Fitting a nanobody to ExbD

The bacterial biopolymer transporter ExbD poses a problem of mixed chemistry. The site combines aromatic and aliphatic side chains on strands with loops bearing polar and charged groups. A binder has to cover the greasy parts without leaving a buried charge unpaired.

Target sequence: MTSSFVRESGVEVNRPTAAHAVSQKQAGIFVAITAANDIYIDKRQVDVERVQATLEHLLLDQPDASLVIQADEHAFNGTVVKVMDAAKGAGVKNIALAAEKP

Starting nanobody: QVQLVESGGGLVQAGDSLRLSCAASGRSLRFYDLGWFRQAPGKERERVASISAFGGSTDYADSVKGRFTISRDNAKRTLYLQMNTLKPEDTAVYYCAAEDRIGKDYWGQGTQVTVSS

The predicted pose of the binder on its target:
Amino acid sequence: MTSSFVRESGVEVNRPTAAHAVSQKQAGIFVAITAANDIYIDKRQVDVERVQATLEHLLLDQPDASLVIQADEHAFNGTVVKVMDAAKGAGVKNIALAAEKP
Amino acid sequence: QVQLVESGGGLVQAGDSLRLSCAASGRSLRFYDLGWFRQAPGKERERVASISAFGGSTDYADSVKGRFTISRDNAKRTLYLQMNTLKPEDTAVYYCAAEDRIGKDYWGQGTQVTVSS
């Protein structure tokens, strides 16, 4: 089965109002970190040393993208920090760590 | 693993509306890209609609644009497909699918939709 569900295109940061907040231009990138500390970006495994370059490339298409890191509860804190550092180095302006397990 | 169960299929007449539901168990749908697929007899399975985990961005096959609407309710762990102005060509088994952030796919068993003229 080839993956053709959706293209990652946007994340609305939680700002609900009576008028129902609508993401106008927000784009988002998921980074998953597994229990084995494997890193996935755009559903493909990425070596930790290549995370910054991968995110720089994605930001060319979506320069204001937010990043959501979904880390397994058993992932090493060091791996999470390395991904956060790489995202900052790539120029990601908003980084969120997801609380829920994968 | 997430488990998916479709419901809401049935026999309807052309021009009718129908809403399919897909209930998830085992995991929250929040971080899954979700989609509806269909397969008519003798044809390949085709994507009908998809909705991203991120922002809820949607995409539709040309044959259903303007008639079908995909939506999700993460609190109820449910994916929906609202099908309006049904045509006999929409007759198929409809499948709910989820893709996690590492690219693994999960499928429901399917629900039959039959549209008579």

Numbering runs sequentially along each chain, without an antibody scheme, and the CDRs are the nanobody's binding loops. Every structure and outcome here is a computed prediction, untested by experiment. A script chooses the mutations, all in the binder, and each mutant is compared with the baseline, the best design so far.

1. Problem: What happens with D33->I in CDR1 and I51->P and F54->Y in CDR2? Solution: The mutant ranks far lower, with no reliable placement on the target. Isoleucine cannot keep D33's salt bridge to target K43, and tyrosine adds a hydroxyl where F54 meets target A27, G28, F30 and V68. I51 has no consistent contact, but proline may distort its strand.

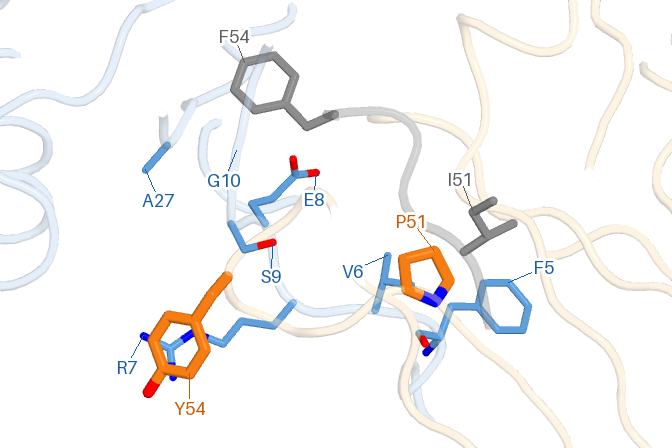
F54->Y and I51->P laid onto the earlier pose near target F5, V6 and A27, with old side chains gray, new ones orange and target residues blue. Each close-up shows one of several predicted models, with close polar atoms joined by dashes; the description keeps to bonds found in a majority of the models.

2. Problem: How do G55->S in CDR2 and D105->Q in CDR3 fare? Solution: The ranking is about level, and the baseline stays. S55 only grazes target E8, Q24 and Q26, while Q105 rests against target F5 as aspartate does. That contact seems not to need a charge.

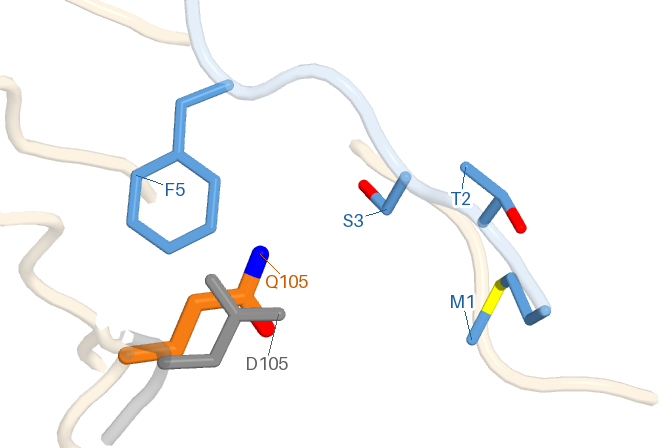
D105->Q beside target M1, S3 and F5.

3. Problem: What about R27->M and F31->H in CDR1, with F54->N? Solution: This mutant ranks lower, and its placement is uncertain. Methionine cannot make R27's hydrogen bond to the backbone of target P102. Both phenylalanines touch target F30, F31 also reaching Q70, A98 and E100, and their polar replacements may cover that surface less well.

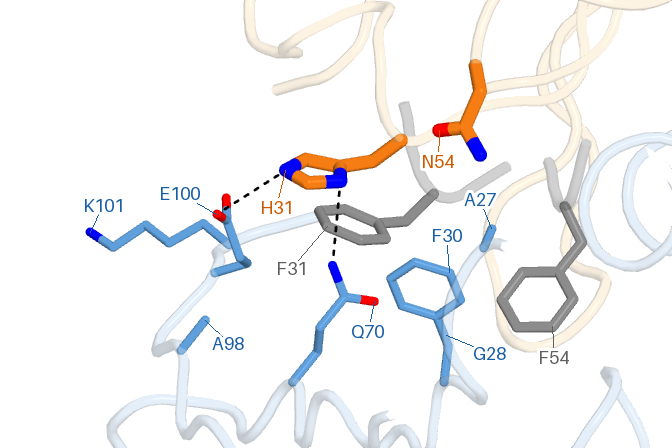
F31->H and F54->N near target A27, F30, Q70 and A98.

4. Problem: Where do F31->N, S50->V in CDR2 and R101->E in CDR3 lead? Solution: To a lower rank, without a dependable pose. R101 lies against target F30 and near the like charge of target K43, so glutamate looks reasonable. Any benefit may be outweighed by losing the F31 ring, or by valine where S50 brushes target F5 and V6.

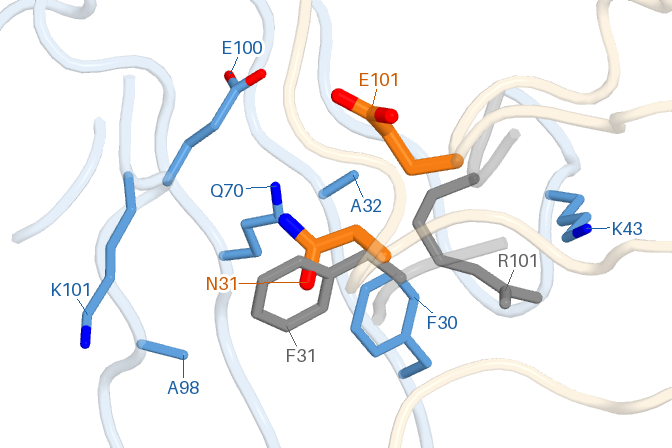
R101->E and F31->N near target F30, K43 and Q70.

5. Problem: What comes of S28->F in CDR1 and I102->M in CDR3? Solution: The pair ranks lower, with no settled pose. S28 just reaches target E100, an unpromising neighbor for a large greasy ring. I102 leans on target Y40, where flexible methionine may fit less snugly than branched isoleucine.

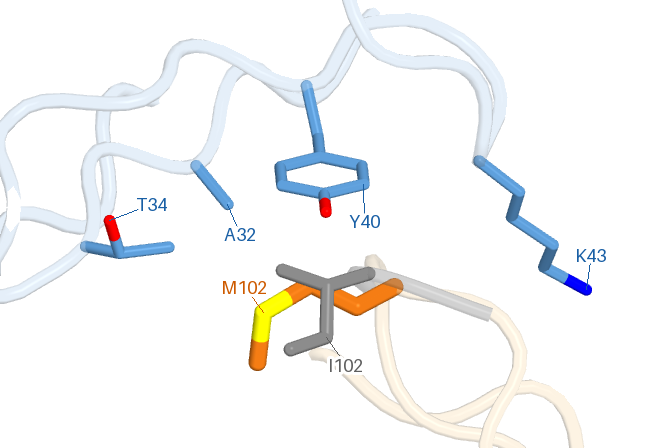
I102->M near target T34, Y40 and K43.

6. Problem: How does F31->Y do with D100->H in CDR3? Solution: It ranks far lower and cannot be placed with confidence. Tyrosine brings a hydroxyl, which would need a partner, to the patch around target F30 and A98. Histidine removes a negative charge at the fringe of target K43. Either could matter.

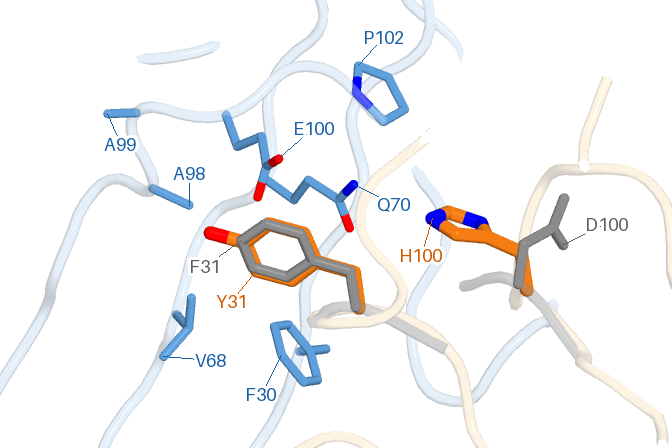
F31->Y and D100->H laid onto the earlier pose near target F30, Q70 and A98.

7. Problem: And R27->Y with D100->S? Solution: The result ranks far lower, its pose unresolved. Tyrosine lacks the charge and flexibility of the arginine that bonds to target P102's backbone. D100 has only a faint contact with target K43, so the contacts say little about serine's part.

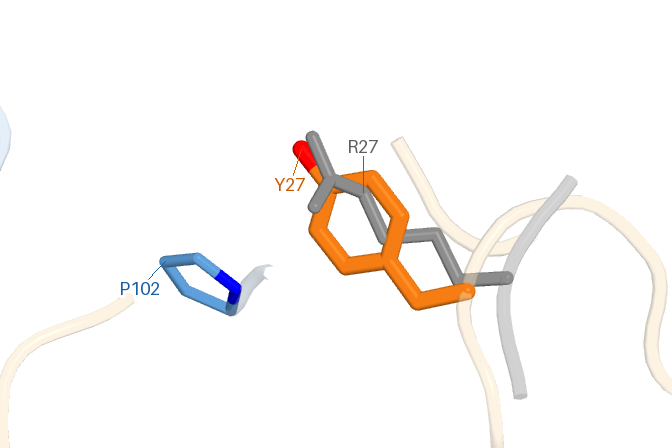
R27->Y laid onto the earlier pose beside target P102.

8. Problem: What do S50->K and I102->Y bring? Solution: A lower rank, and no trustworthy pose. Lysine puts a long, charged chain where serine skims the hydrophobic target F5 and V6. Tyrosine may be too bulky for isoleucine's place against target Y40.

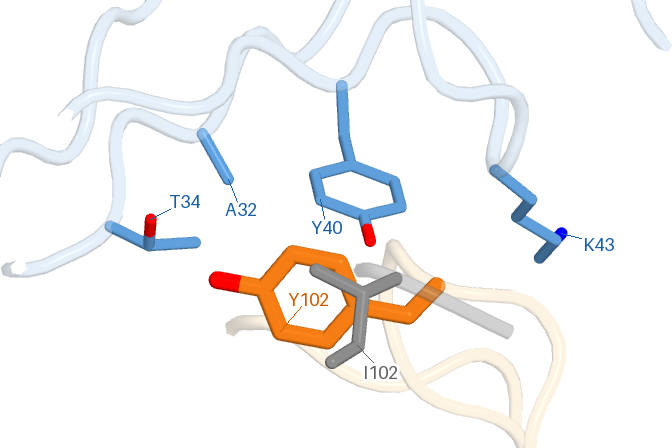
I102->Y near target A32, T34 and Y40.

9. Problem: What happens when F54->G joins D105->Q? Solution: The mutant ranks far higher and becomes the baseline, carrying both mutations forward. G54 gives up the ring's contacts, keeping only a trace with target F30, and Q105 lightly meets target S4 and F5. The binder shifts, and its R27 gains a salt bridge to target E100 and a hydrogen bond to the backbone of target K101. Since D105->Q makes little difference in mutant 2, glycine is the likelier cause, though it is never tested alone. It may free room for a better seating, which tyrosine and asparagine would not offer.

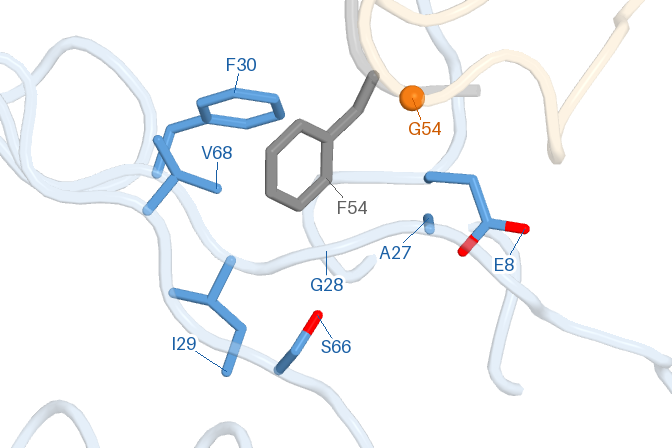
F54->G near target A27, G28, F30 and V68.

10. Problem: How does this baseline respond to F31->Y and E99->M in CDR3? Solution: The mutant ranks far lower and has no clear placement. E99 lies against target F5 and forms a salt bridge with target K43, and methionine could preserve only the nonpolar contact. Tyrosine again alters the F31 ring, which now also reaches target V68.

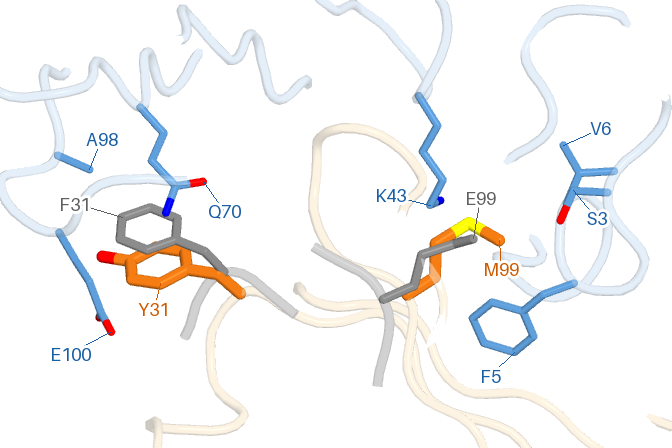
F31->Y and E99->M near target F5, K43, Q70 and A98.

11. Problem: What follows from R27->S and D59->Y in CDR2? Solution: The design ranks lower. R27 pairs with target E100 and D59 with target R7, but in the shifted pose neither replacement keeps a regular contact. Losing those salt bridges is a plausible cause.

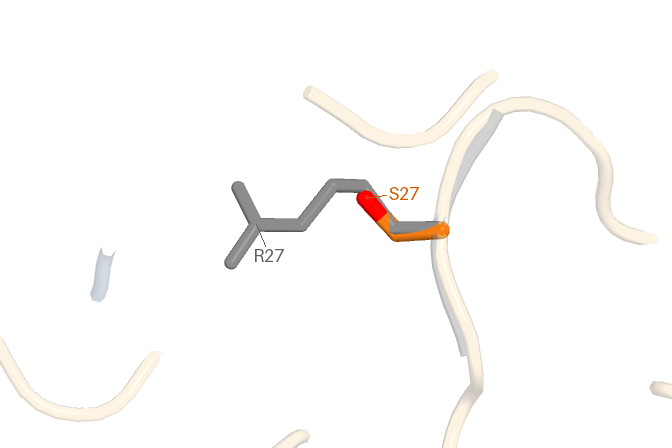
R27->S with the old binder laid onto the new pose and no target residue close enough to draw.

12. Problem: How about R27->L, S52->I in CDR2 and G103->A in CDR3? Solution: Together they rank far lower. Leucine loses arginine's bonds to target E100 and K101, while I52 merely brushes target F5 and V6, and A103, like glycine, grazes target K43. The pose moves, bringing binder F37 and Q105 to target S3, apparently without making up the loss.

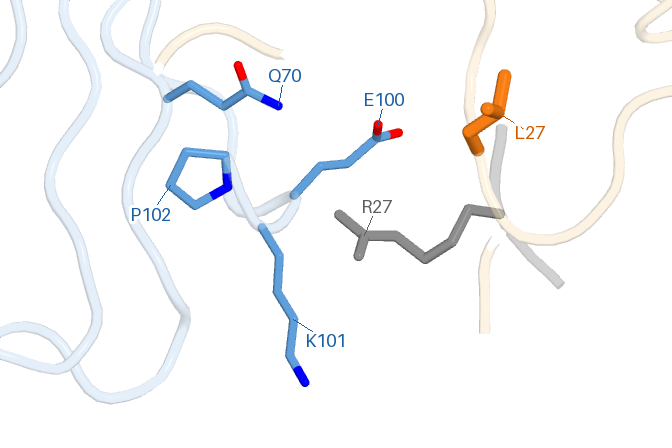
R27->L near target E100, K101 and P102.

13. Problem: What is the effect of R30->Y in CDR1, S50->T and D100->N? Solution: This mutant ranks higher, and all three mutations enter the baseline. Y30 settles against target F30 and T50 against target F5, where the old residues make only glancing contact. An aromatic ring and an extra methyl plausibly suit these nonpolar partners. N100 stays peripheral, near target K43 and P102. As the pose shifts, binder E99 gains a hydrogen bond to target S4, and binder D33 leaves target F5.

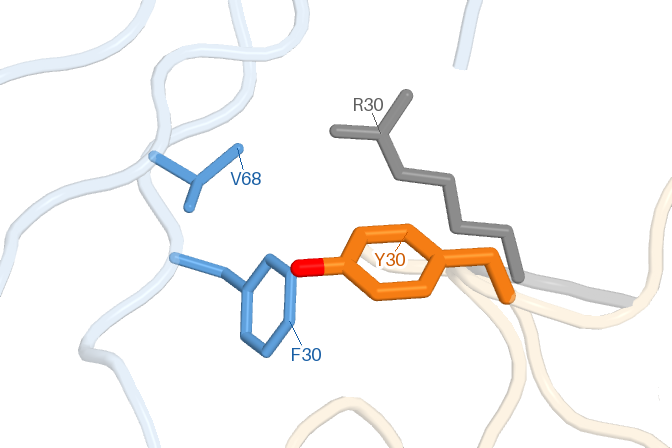
R30->Y with the old binder laid onto the new pose, beside target F30 and V68.

14. Problem: What does F31->Y do alongside L34->I in CDR1? Solution: The combination ranks far lower. Y31 keeps target F30, Q70, A98 and E100 but loses V68, while position 34 still only skims target F5. In the altered pose, binder D33 returns to target F5 and binder E99 loses target S4. Every mutant containing Y31 ranks far lower, suggesting an unwelcome hydroxyl, though it always comes with another mutation.

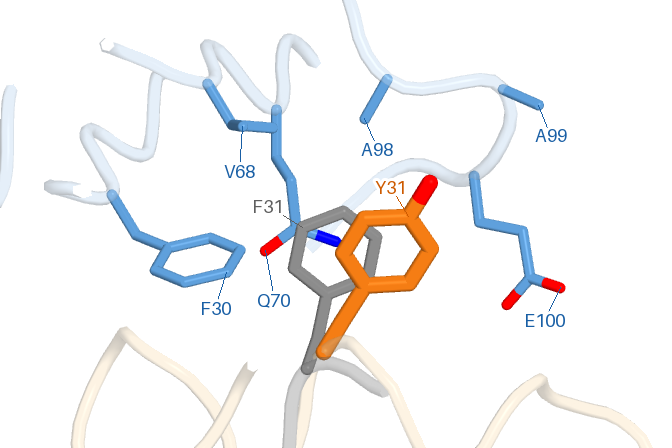
F31->Y among target F30, V68, Q70 and A98.

15. Problem: Where do N100->D, R101->L and Q105->D leave CDR3 and the design? Solution: The mutant ranks far lower. D100 gains a backbone hydrogen bond to target K43, and L101 covers target F30, A32 and Q70 without arginine's like charge. But D105 loses glutamine's contact with target F5 and its bond to target S3's backbone, ending near the negative target E8. The shift also separates binder R27 from target K101, F31 from target V68 and D33 from target V6. Local gains seem to be outweighed by wider losses.

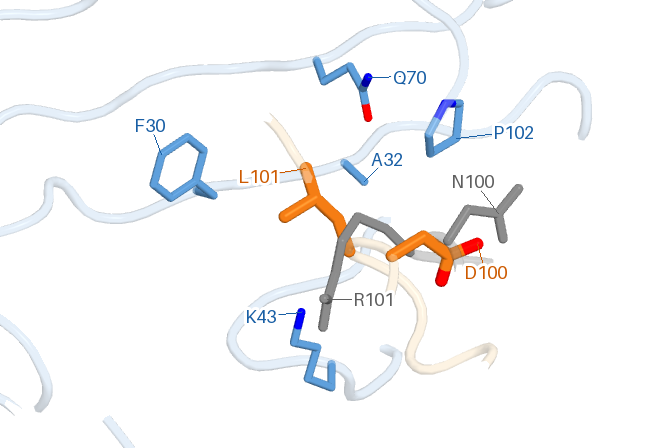
R101->L and N100->D near target F30, A32, K43 and Q70.

16. Problem: How do T50->Y and E99->W turn out? Solution: They rank far lower, leaving the pose in doubt. Both old residues touch target F5, where two large rings could crowd. Tryptophan also cannot reproduce E99's salt bridge to target K43 or its set of hydrogen bonds to target S4 and the F5 backbone.

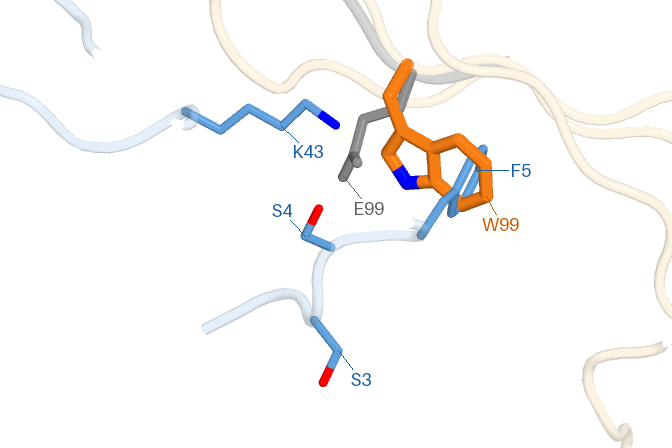
E99->W laid onto the earlier pose near target S4, F5 and K43.

17. Problem: What if T50->S and N100->D restore the starting residues? Solution: The mutant ranks lower, so at least one of T50 and N100 contributes. Serine loses hold of target F5, and as the pose moves, binder F31 parts from target V68. Position 100 keeps the same faint contacts, which points tentatively to threonine's methyl.

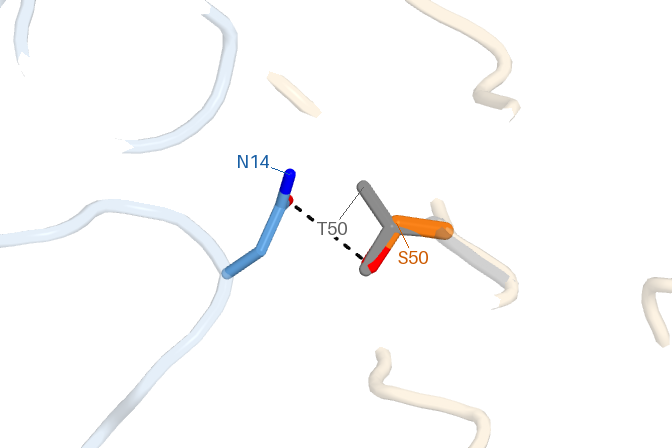
T50->S with the old binder laid onto the new pose, near target N14.

18. Problem: What results from F31->I and G55->N? Solution: The design ranks far lower. In a shifted pose, I31 retains only target Q70, losing F30, V68, A98 and E100. N55 gains a backbone hydrogen bond at target Q26 and firmer contact with target A27. Hydrophobicity alone seems insufficient at position 31, which may need a broad, flat ring.

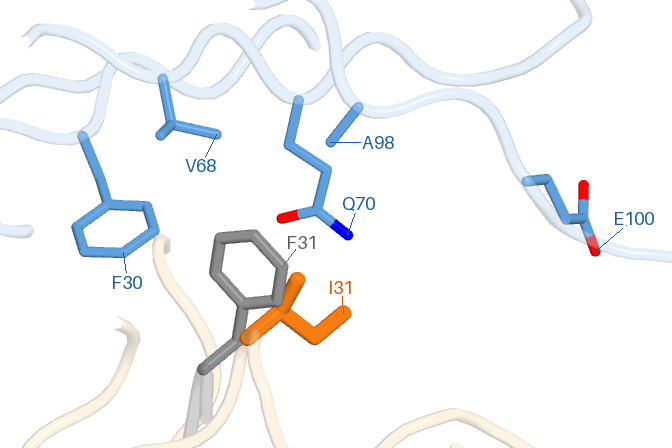
F31->I near target F30, V68, Q70 and A98.

The best design is mutant 13, carrying R30->Y, S50->T, F54->G, D100->N and D105->Q. It ranks far higher than the start, and its interface is predicted with confidence.

Final sequence: QVQLVESGGGLVQAGDSLRLSCAASGRSLYFYDLGWFRQAPGKERERVATISAGGGSTDYADSVKGRFTISRDNAKRTLYLQMNTLKPEDTAVYYCAAENRIGKQYWGQGTQVTVSS

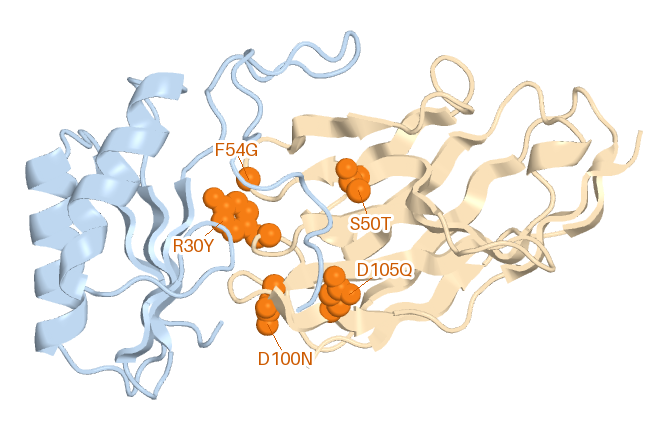
The final complex, target pale blue and binder pale orange, with side chains that differ from the start as orange spheres.

So what does this target want? The predictions favor nonpolar cover in two places, with the caveat that no mutation is tested alone. On the strands, binder F31 spans target F30, V68, Q70 and A98, while binder Y30, A53 and R101 also meet target F30, and binder I102 leans on target Y40. In the N-terminal loop, target F5 is surrounded by binder F37, T50, A97, E99, Q105 and W107.

The predictions also favor polar partners around these patches: arginine at binder 27 for target E100 and the K101 backbone, acids at binder 33 and 99 for target K43, and glutamine at 105 for target S3's backbone. Glycine appears to suit binder 54, and small, methyl-bearing threonine suits 50. They argue against replacing binder F31, even with tyrosine, against removing the charges at 27 and 99, and against bulk at 50 or 54.